Researcher: The target is a phosphoribosyl transferase from Parvularculaceae: MKLADKLLAFADAKPVVYALPRGGLPVAEEAAKRLHAPLDIILVRKLGAPGHEELAIGAIVDGAAPVTILHKDIIAELGVSEAYIEKTKKAALEEIERRRALYMKDRPPVSPKDRTVIIVDDGLATGATMEAAATAMRKAGAAKIVVAVPVAPEEAVRDLAKIADEVIAVATPSPFWSVGGWYQSFPQLTDDDVVETLARHHAQTPSNEDRNTP

The starting binder is a nanobody, numbered sequentially along its chain: QVQLQESGGGLVQAGGSLRLSCAASGRTFGFWQFGWFRQAPGKEREFVAAIRLRSGTTYDADSVKGRFAISRDNAKNTVYLQMNSLKPEDTAVYYCAAQNLGDGDSVSGLEEYWGQGTQVTVSS

Computed backbone of the complex, before any changes:
């Protein structure tokens, strides 16, 4: 995998690899294996606008202290009430907790604090989910944030460079339109596929690093 | 469900101008991009121009850079292709396309929609 080759530069930093499920997990697994690094997930749940759930007014990202990211300009423009935001946040957090328990079972989360973190997805369509994840990692005290994807538009790479310390994209097609070839390399994943991948990596890499991580 | 309808094609002399319209039925969302493609007889469909609705960022193929400009009217849910300094090699069926990029969760399974096409013929 060409992405994993580019990530070998971080091997000595003892990085932690975080996948954006579901599509990011196979890519993240290969990277974590090549780096001999722990593998965890980041769950991001968008907060949809009232009546227009496809329009995100923010996101919640899981962690020891979940991080809420709000798009204040969109909230103000649409007049979204605080009561709606709170209800939507609560629902999103409940779903995040359910999915983490499903995927990770009783495996403890890997802390990003004072670590080099590598956040992986199968590609960035807009980068909005990755922006939320990177922001949450910064707030959680990551020492260095690396965003890593096989494919992304140049605009997303530039925007993420404002948040992350490094952004690695194997390809930045312009225009970002002929994406069928890129996507056909990654089969559609189910929840069971995610569970099996995480279990496989843990069994192969039950490292002292997991036991020694603060 | 999104349906796309192109209009504005026709016959024009070299050096002339034409504006294509692509009306989208359904909702316009911030995470969509729209594009124009063209296909001359016996050739593969090629990219012409694209616009990302949220950012307004535009992309042009090298073959049309400086001559064609893509734009949008969100109130009318319509995307335009302004074609100036037309050449005979611009003769093709022009297709509007739309792609729901989502909120960035994954690049897998992106939805894509195509119009029926409109003929542009540039005479010498």
């Amino acid at each position: 995998m060409k992405l994993a080759d580019k990530l070998l530069a971080f091997a000595d930093a003892k990085p932690v690899v975080y996948a954006l499920p579901r599509g990011g997990l196979p890519v993240a697994e290969e990277a974590a294996k090549r780096l001999h690094a722990p593998l965890d997930i980041i769950l991001v749940r968008k907060l949809g606008a009232p009546g227009h759930e496809e329009l995100a007014i923010g996101a919640i990202v899981d962690g020891a202290a979940p991080v809420t990211i709000l798009h204040k300009d969109i909230i103000a423009e649409l007049g979204v009430s605080e009561a709606y935001i709170e209800k939507t946040k609560k629902a999103a957090l409940e779903e995040i907790e359910r999915r983490r328990a499903l995927y990770m079972k009783d495996r403890p989360p890997v802390s990003p604090k004072d670590r080099t973190v590598i956040i992986v997805d199968d590609g960035l369509a807009t980068g909005a989910t990755m922006e939320a994840a990177a922001t949450a990692m910064r707030k959680a005290g990551a020492a260095k944030i690396v965003v890593a994807v096989p494919v992304a538009p140049e605009e997303a790479v530039r925007d993420l460079a404002k948040i992350a310390d490094e952004v690695i994209a194997v390809a930045t097609p312009s225009p970002f339109w002929s994406v069928g070839g890129w996507y056909q390399s990654f089969p559609q994943l189910t929840d069971d596929d995610v569970v099996e991948t995480l279990a496989r990596h843990h069994a192969q890499t039950p490292s002292n690093e997991d036991r020694n991580t603060p | 469900q999104v349906q796309l309808q192109e209009s504005g094609g026709g016959l024009v002399q070299a050096g002339g101008s034409l504006r294509l319209s692509c009306a989208a039925s359904g909702r316009t969302f911030g995470f969509w991009q729209f594009g124009w493609f063209r296909q001359a007889p016996g050739k593969e469909r090629e990219f012409v121009a694209a616009i990302r609705l949220r950012s307004g960022t535009t992309y042009d193929a090298d073959s049309v850079k400086g001559r064609f400009a893509i734009s949008r009217d969100n109130a009318k849910n319509t995307v335009y292709l302004q074609m100036n300094s037309l050449k005979p090699e611009d003769t093709a069926v022009y297709y509007c396309a739309a792609q729901n990029l989502g909120d960035g969760d994954s690049v897998s399974g992106l939805e894509e929609y195509w119009g029926q096409g409109t003929q542009v013929t540039v005479s010498s």

Modeller: All structures and changes in binding here are computed predictions, not measurements.

Researcher: Take W32F/E111K. Neither the binder's W32, in CDR1, nor its E111, in CDR3, has a steady target contact. Is complex formation predicted to be favoured or disfavoured?

Modeller: Strongly favoured, so this variant becomes the parent. F32 packs against the target's A125, T126 and F176, while K111 stays unengaged. The pose shifts: the binder's D105 gains hydrogen bonds to the backbone of target A125 and T126, and its Y59 gains one to E155, though its R27 and R52 each lose one. The smaller ring may fit where tryptophan cannot, but the charge reversal could also contribute.

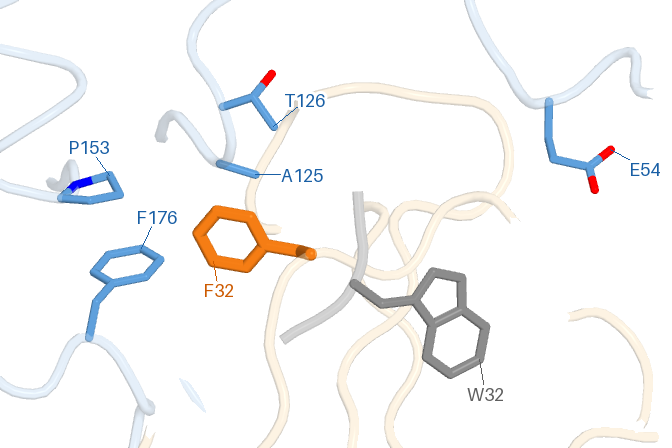
W32F near target A125, T126 and F176, with the old side chain gray, the new one orange and target residues blue. These views use one predicted model apiece and draw its polar contacts as dashes; a bond that most other predictions lack is treated as absent in the text.

Researcher: In L53W/L110V, CDR2's L53 has no steady contact, and CDR3's L110 rests on target A125. Does the pair bring about stronger predicted binding than the parent's?

Modeller: No, it weakens greatly, and no reliable pose emerges. Valine may be too short to reach A125, or tryptophan may be awkward to accommodate.

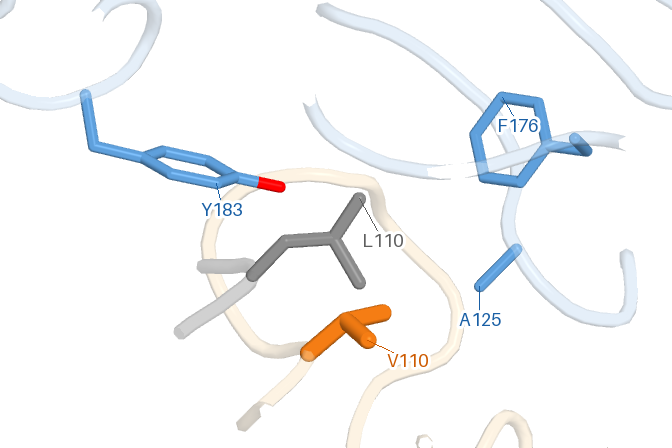
L110V with target A125, F176 and Y183.

Researcher: Consider G30R/Q33Y in CDR1. G30 grazes target E54, while Q33 hydrogen-bonds to the backbone of target F176 and lies against W177. Would you expect this to help the binder engage?

Modeller: No, it should hinder engagement severely, and the binder cannot be placed with confidence. Tyrosine may be too bulky to reproduce glutamine's hydrogen bond, and replacing glycine could restrict the loop.

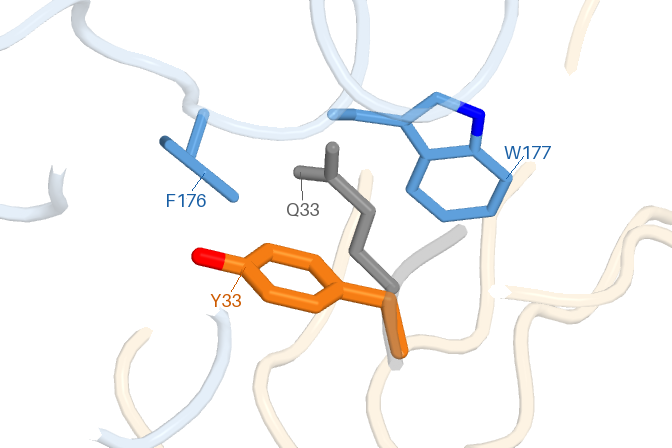
Q33Y beside target F176 and W177.

Researcher: With R27N/D105F, CDR1's R27 has no steady contact in the parent. D105 hydrogen-bonds to the target backbone from A125 to A128 and to the T126 side chain. Is the binder predicted to bind better?

Modeller: No, far worse, with no dependable pose. The target loop resembles a phosphate-binding loop, whose backbone NH groups suit a small anion. Phenylalanine cannot accept those hydrogen bonds, making it the likelier cause, though R27N isn't tested separately.

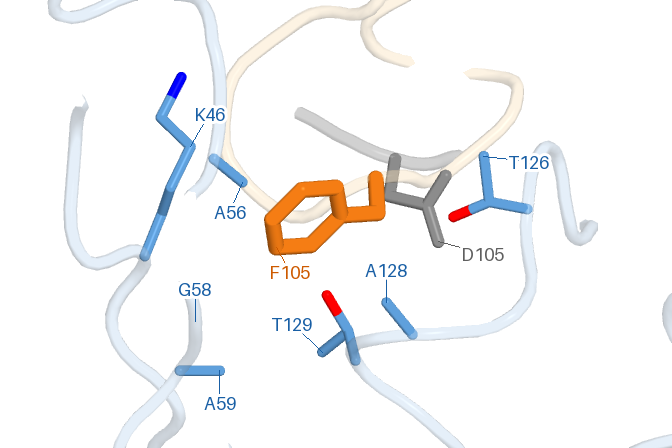
D105F near target K46, T126, A128 and T129.

Researcher: The binder's G35, ending CDR1, brushes target W177. Its Y59, in CDR2, hydrogen-bonds to target E155 and packs against P175. If G35R/Y59W were made, would predicted binding suffer?

Modeller: Yes, badly, and the pose becomes uncertain. Arginine probably crowds the space beside W177, and tryptophan lacks the hydroxyl that reaches E155. Either could be responsible.

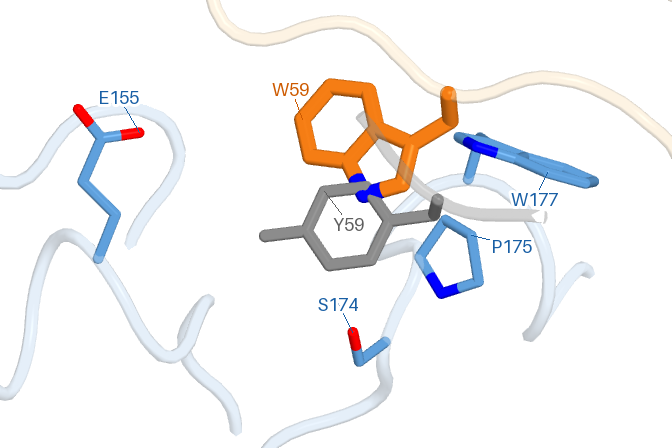
Y59W with target E155, P175 and W177.

Researcher: F32L/L110Y changes binder residues that both touch target A125, with F32 also covering T126 and F176. Does binding survive intact in the model?

Modeller: No, it weakens sharply, leaving no trustworthy pose. Leucine may fill the patch less well than a flat ring, and tyrosine may be too large at 110.

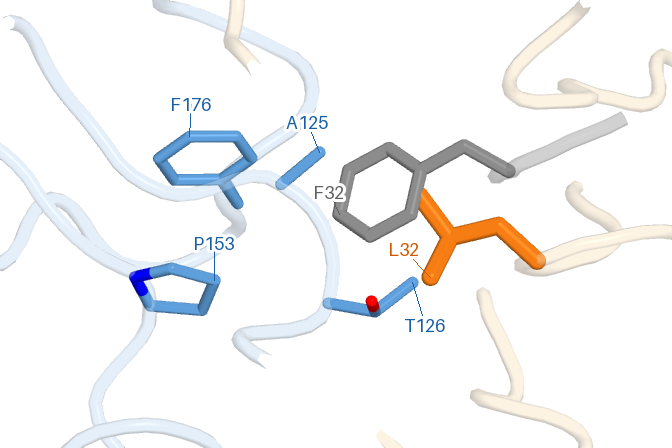
F32L against target A125, T126 and F176.

Researcher: Now F29M/G30R, in CDR1. F29 sits against target H52, E54 and L55, and G30 only skims E54. Is the complex predicted to be favoured or disfavoured?

Modeller: Heavily disfavoured, without a convincing pose. Both variants containing G30R fare this way, hinting that the loop needs glycine's flexibility, although each carries another mutation.

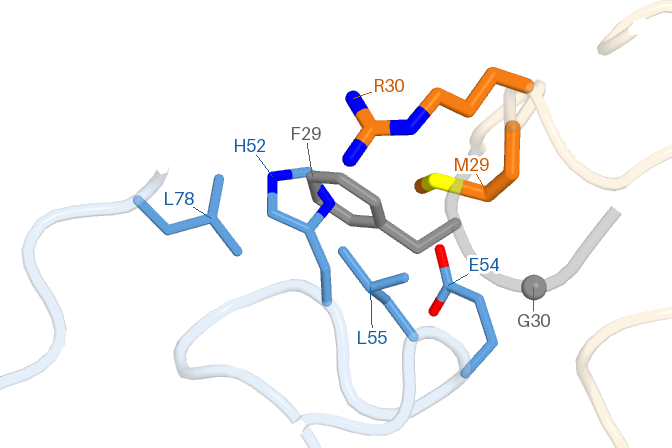
F29M/G30R near target H52, E54 and L55.

Researcher: F32E/G35A replaces the binder's ring on target A125, T126 and F176, and its glycine at the edge of W177. Does stronger binding result in the prediction?

Modeller: No, much weaker. A35 does pack against target W177, but E32 hardly reaches T126, and the binder's E112 trades its hydrogen bond to W177 for packing. A carboxylate probably suits that largely nonpolar patch poorly, outweighing anything alanine adds.

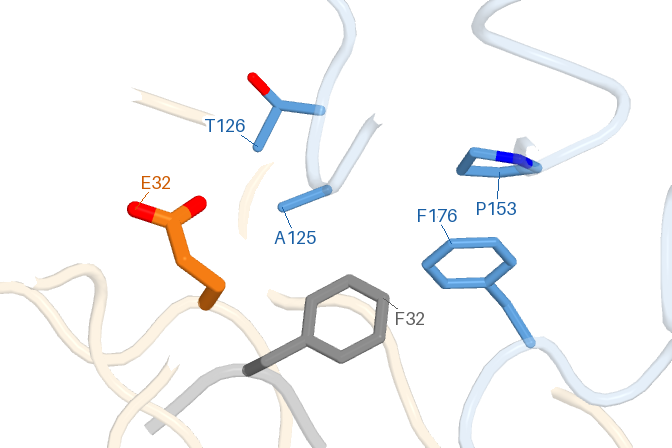
F32E with target A125, T126 and F176.

Researcher: In F34Q/S55R, CDR1's F34 only just touches target W177, and CDR2's S55 has no steady contact in the parent. Would you expect these to help?

Modeller: Yes, they should, and this becomes the parent. R55 forms a salt bridge with target D159, Q34 remains marginal, and the binder's framework F37 gains packing on target V179. Arginine's reach and charge suit this acidic helix, a plausible explanation, though F34Q may share the credit.

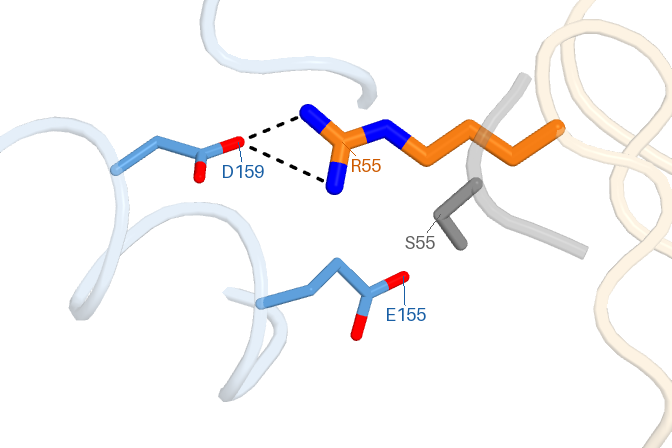
S55R near target E155 and D159.

Researcher: For Y59F/S108F, the binder's Y59 hydrogen-bonds to target E155. Its S108, in CDR3, hydrogen-bonds to target D122 and Q188 and touches F186. Is modelled binding better?

Modeller: No, about the same, so the parent stays. F59 packs against target P175 but cannot bond to E155. F108 settles among target D122, G123, V151, W182, Y183 and F186, while the binder's S106 picks up a bond to D122. New packing may roughly offset the lost contacts.

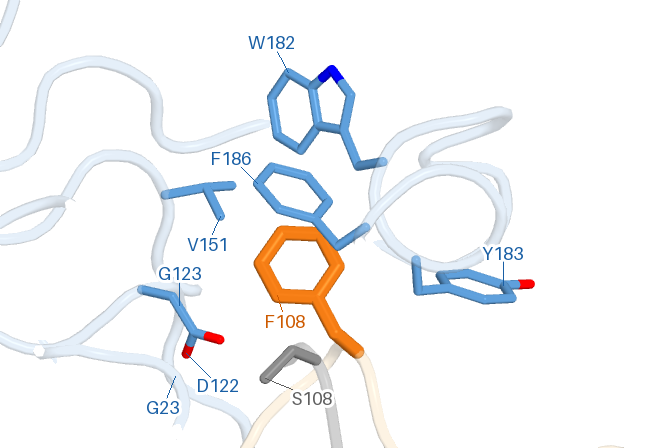
S108F among target D122, G123, V151, W182, Y183 and F186.

Researcher: The binder's F31 has no steady contact here, and F32 still covers target A125, T126 and F176. With F31N/F32Y, would binding be expected to suffer?

Modeller: Yes, severely, and no pose is well supported. The patch may have no room or partner for tyrosine's hydroxyl, though F31 could also be shaping CDR1.

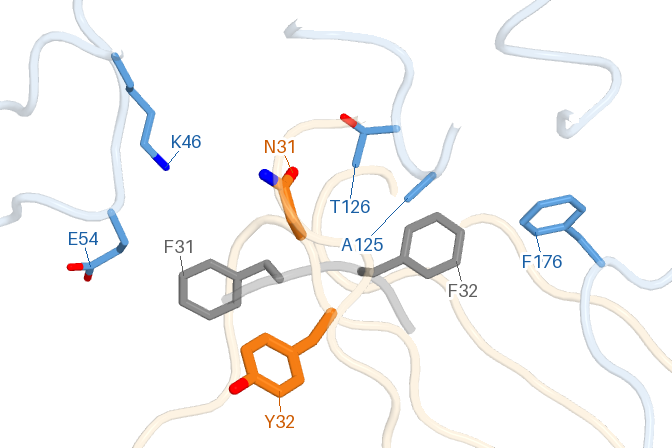
F31N/F32Y laid onto the parent's pose, near target E54, A125, T126 and F176.

Researcher: What about F29L/A98Q? The binder's F29 now lacks a steady contact, and A98, in CDR3, just grazes target W177. Does predicted binding survive intact?

Modeller: Yes, and it improves, making this the parent. L29's backbone hydrogen-bonds to target K46, and the binder's D103 gains a salt bridge with target R45. Q98 still only grazes W177. Neither new side chain explains the gain directly, so the loops may simply settle differently.

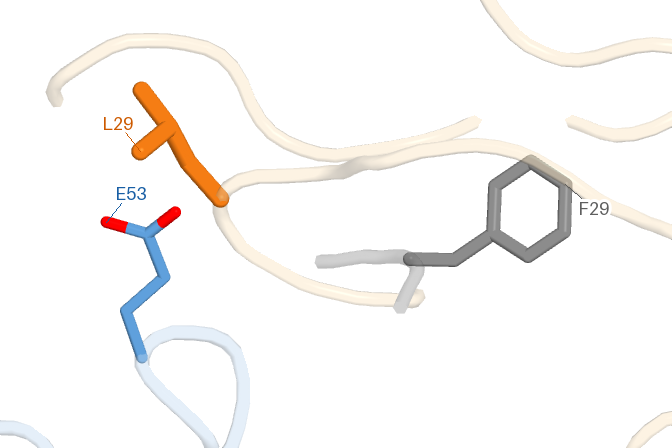
F29L near target E53, with the old binder laid onto the new pose.

Researcher: D103L/D105R alters CDR3, where D103 pairs with target R45 and D105 nestles into the target's A125 to T129 stretch. Is complex formation favoured or disfavoured in the model?

Modeller: Strongly disfavoured. The pose shifts, L103 holds no steady contact, and R105 merely brushes target R22 and T129. Together with the D105F variant, this suggests that the loop wants a compact acid, although losing the R45 bridge may also matter.

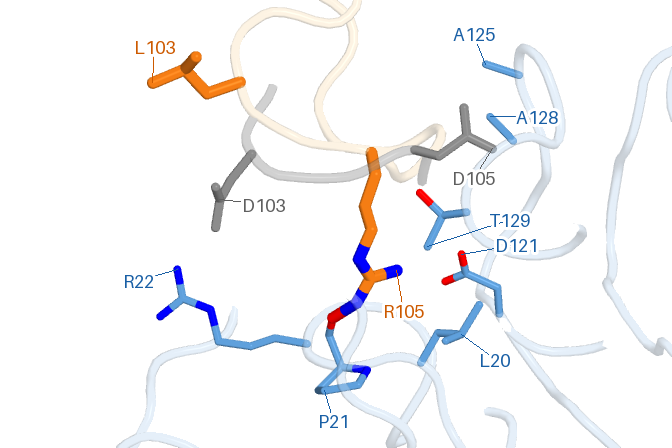
D103L/D105R near target R22, D121, A125, A128 and T129.

Researcher: Take L53W/L110V on the current parent, where the binder's L53 is still unengaged and L110 still touches target A125. Does it bring stronger predicted binding?

Modeller: No, binding weakens, though this time there is a pose to inspect. W53 packs against target L55, but V110 loses A125. The binder's L29, F31 and F37 also lose their contacts with target K46, E54 and V179, respectively. Tryptophan's new contact apparently doesn't compensate.

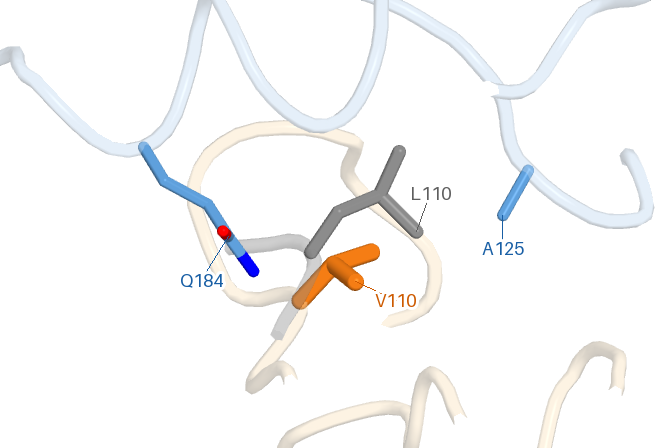
L110V with target A125 and Q184.

Researcher: S108F/L110V replaces the binder's serine bonded to target D122 and Q188, and its leucine on A125. Would you expect this to help engagement?

Modeller: No, engagement seems essentially unaffected, and the parent stays. F108 packs against target D122, G123, V151, V179 and Y183, while the binder's S106 and Q99 gain hydrogen bonds to D122 and W177. V110 again loses A125, and the same L29, F31 and F37 contacts vanish, so those losses need not be costly. L53W may therefore be the previous variant's problem, unless F108 is compensating here.

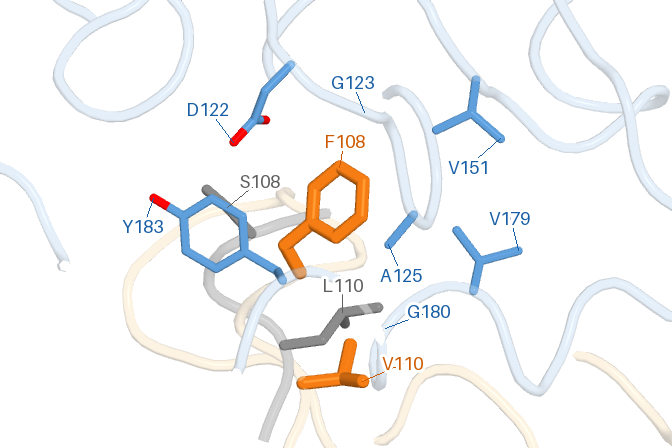
S108F/L110V near target D122, G123, A125, V151, V179 and Y183.

Researcher: Which design is best overall?

Modeller: The one carrying F29L/W32F/F34Q/S55R/A98Q/E111K, predicted to bind far better than the start, with a confidently modelled interface: QVQLQESGGGLVQAGGSLRLSCAASGRTLGFFQQGWFRQAPGKEREFVAAIRLRRGTTYDADSVKGRFAISRDNAKNTVYLQMNSLKPEDTAVYYCAQQNLGDGDSVSGLKEYWGQGTQVTVSS

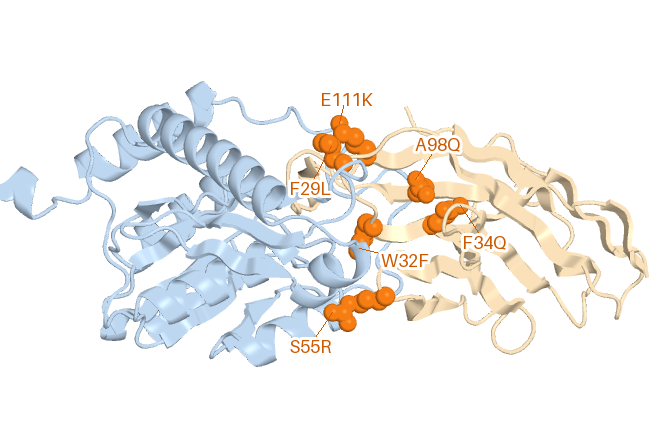
The final complex, with the target pale blue, the binder pale orange and side chains that differ from the start as orange spheres.

Researcher: What does this target want from a binder?

Modeller: The predictions favour a small acid at binder position 105, cradled by the target's A125 to T129 loop, and phenylalanine at 32, against target A125, T126 and F176. Target W177 is enclosed by the binder's Q33, F37, A50, A97 and Q99, with a hydrogen bond from E112, while the binder's V107 packs among target L124, F176, W182 and Y183.

Complementary charges surround that core: binder R55 with target D159, R52 with E155, R27 with E53, and D103 with R45. Binder position 108 appears to accept either hydrogen-bonding serine or space-filling phenylalanine.

The predictions discourage bulky or positive residues at binder position 105; leucine, glutamate or tyrosine at 32; arginine at 30 or 35; tyrosine at 33; and tryptophan at 53. Because the mutations all come in pairs, these preferences are inferences, firmest at 32 and 105, where several variants agree.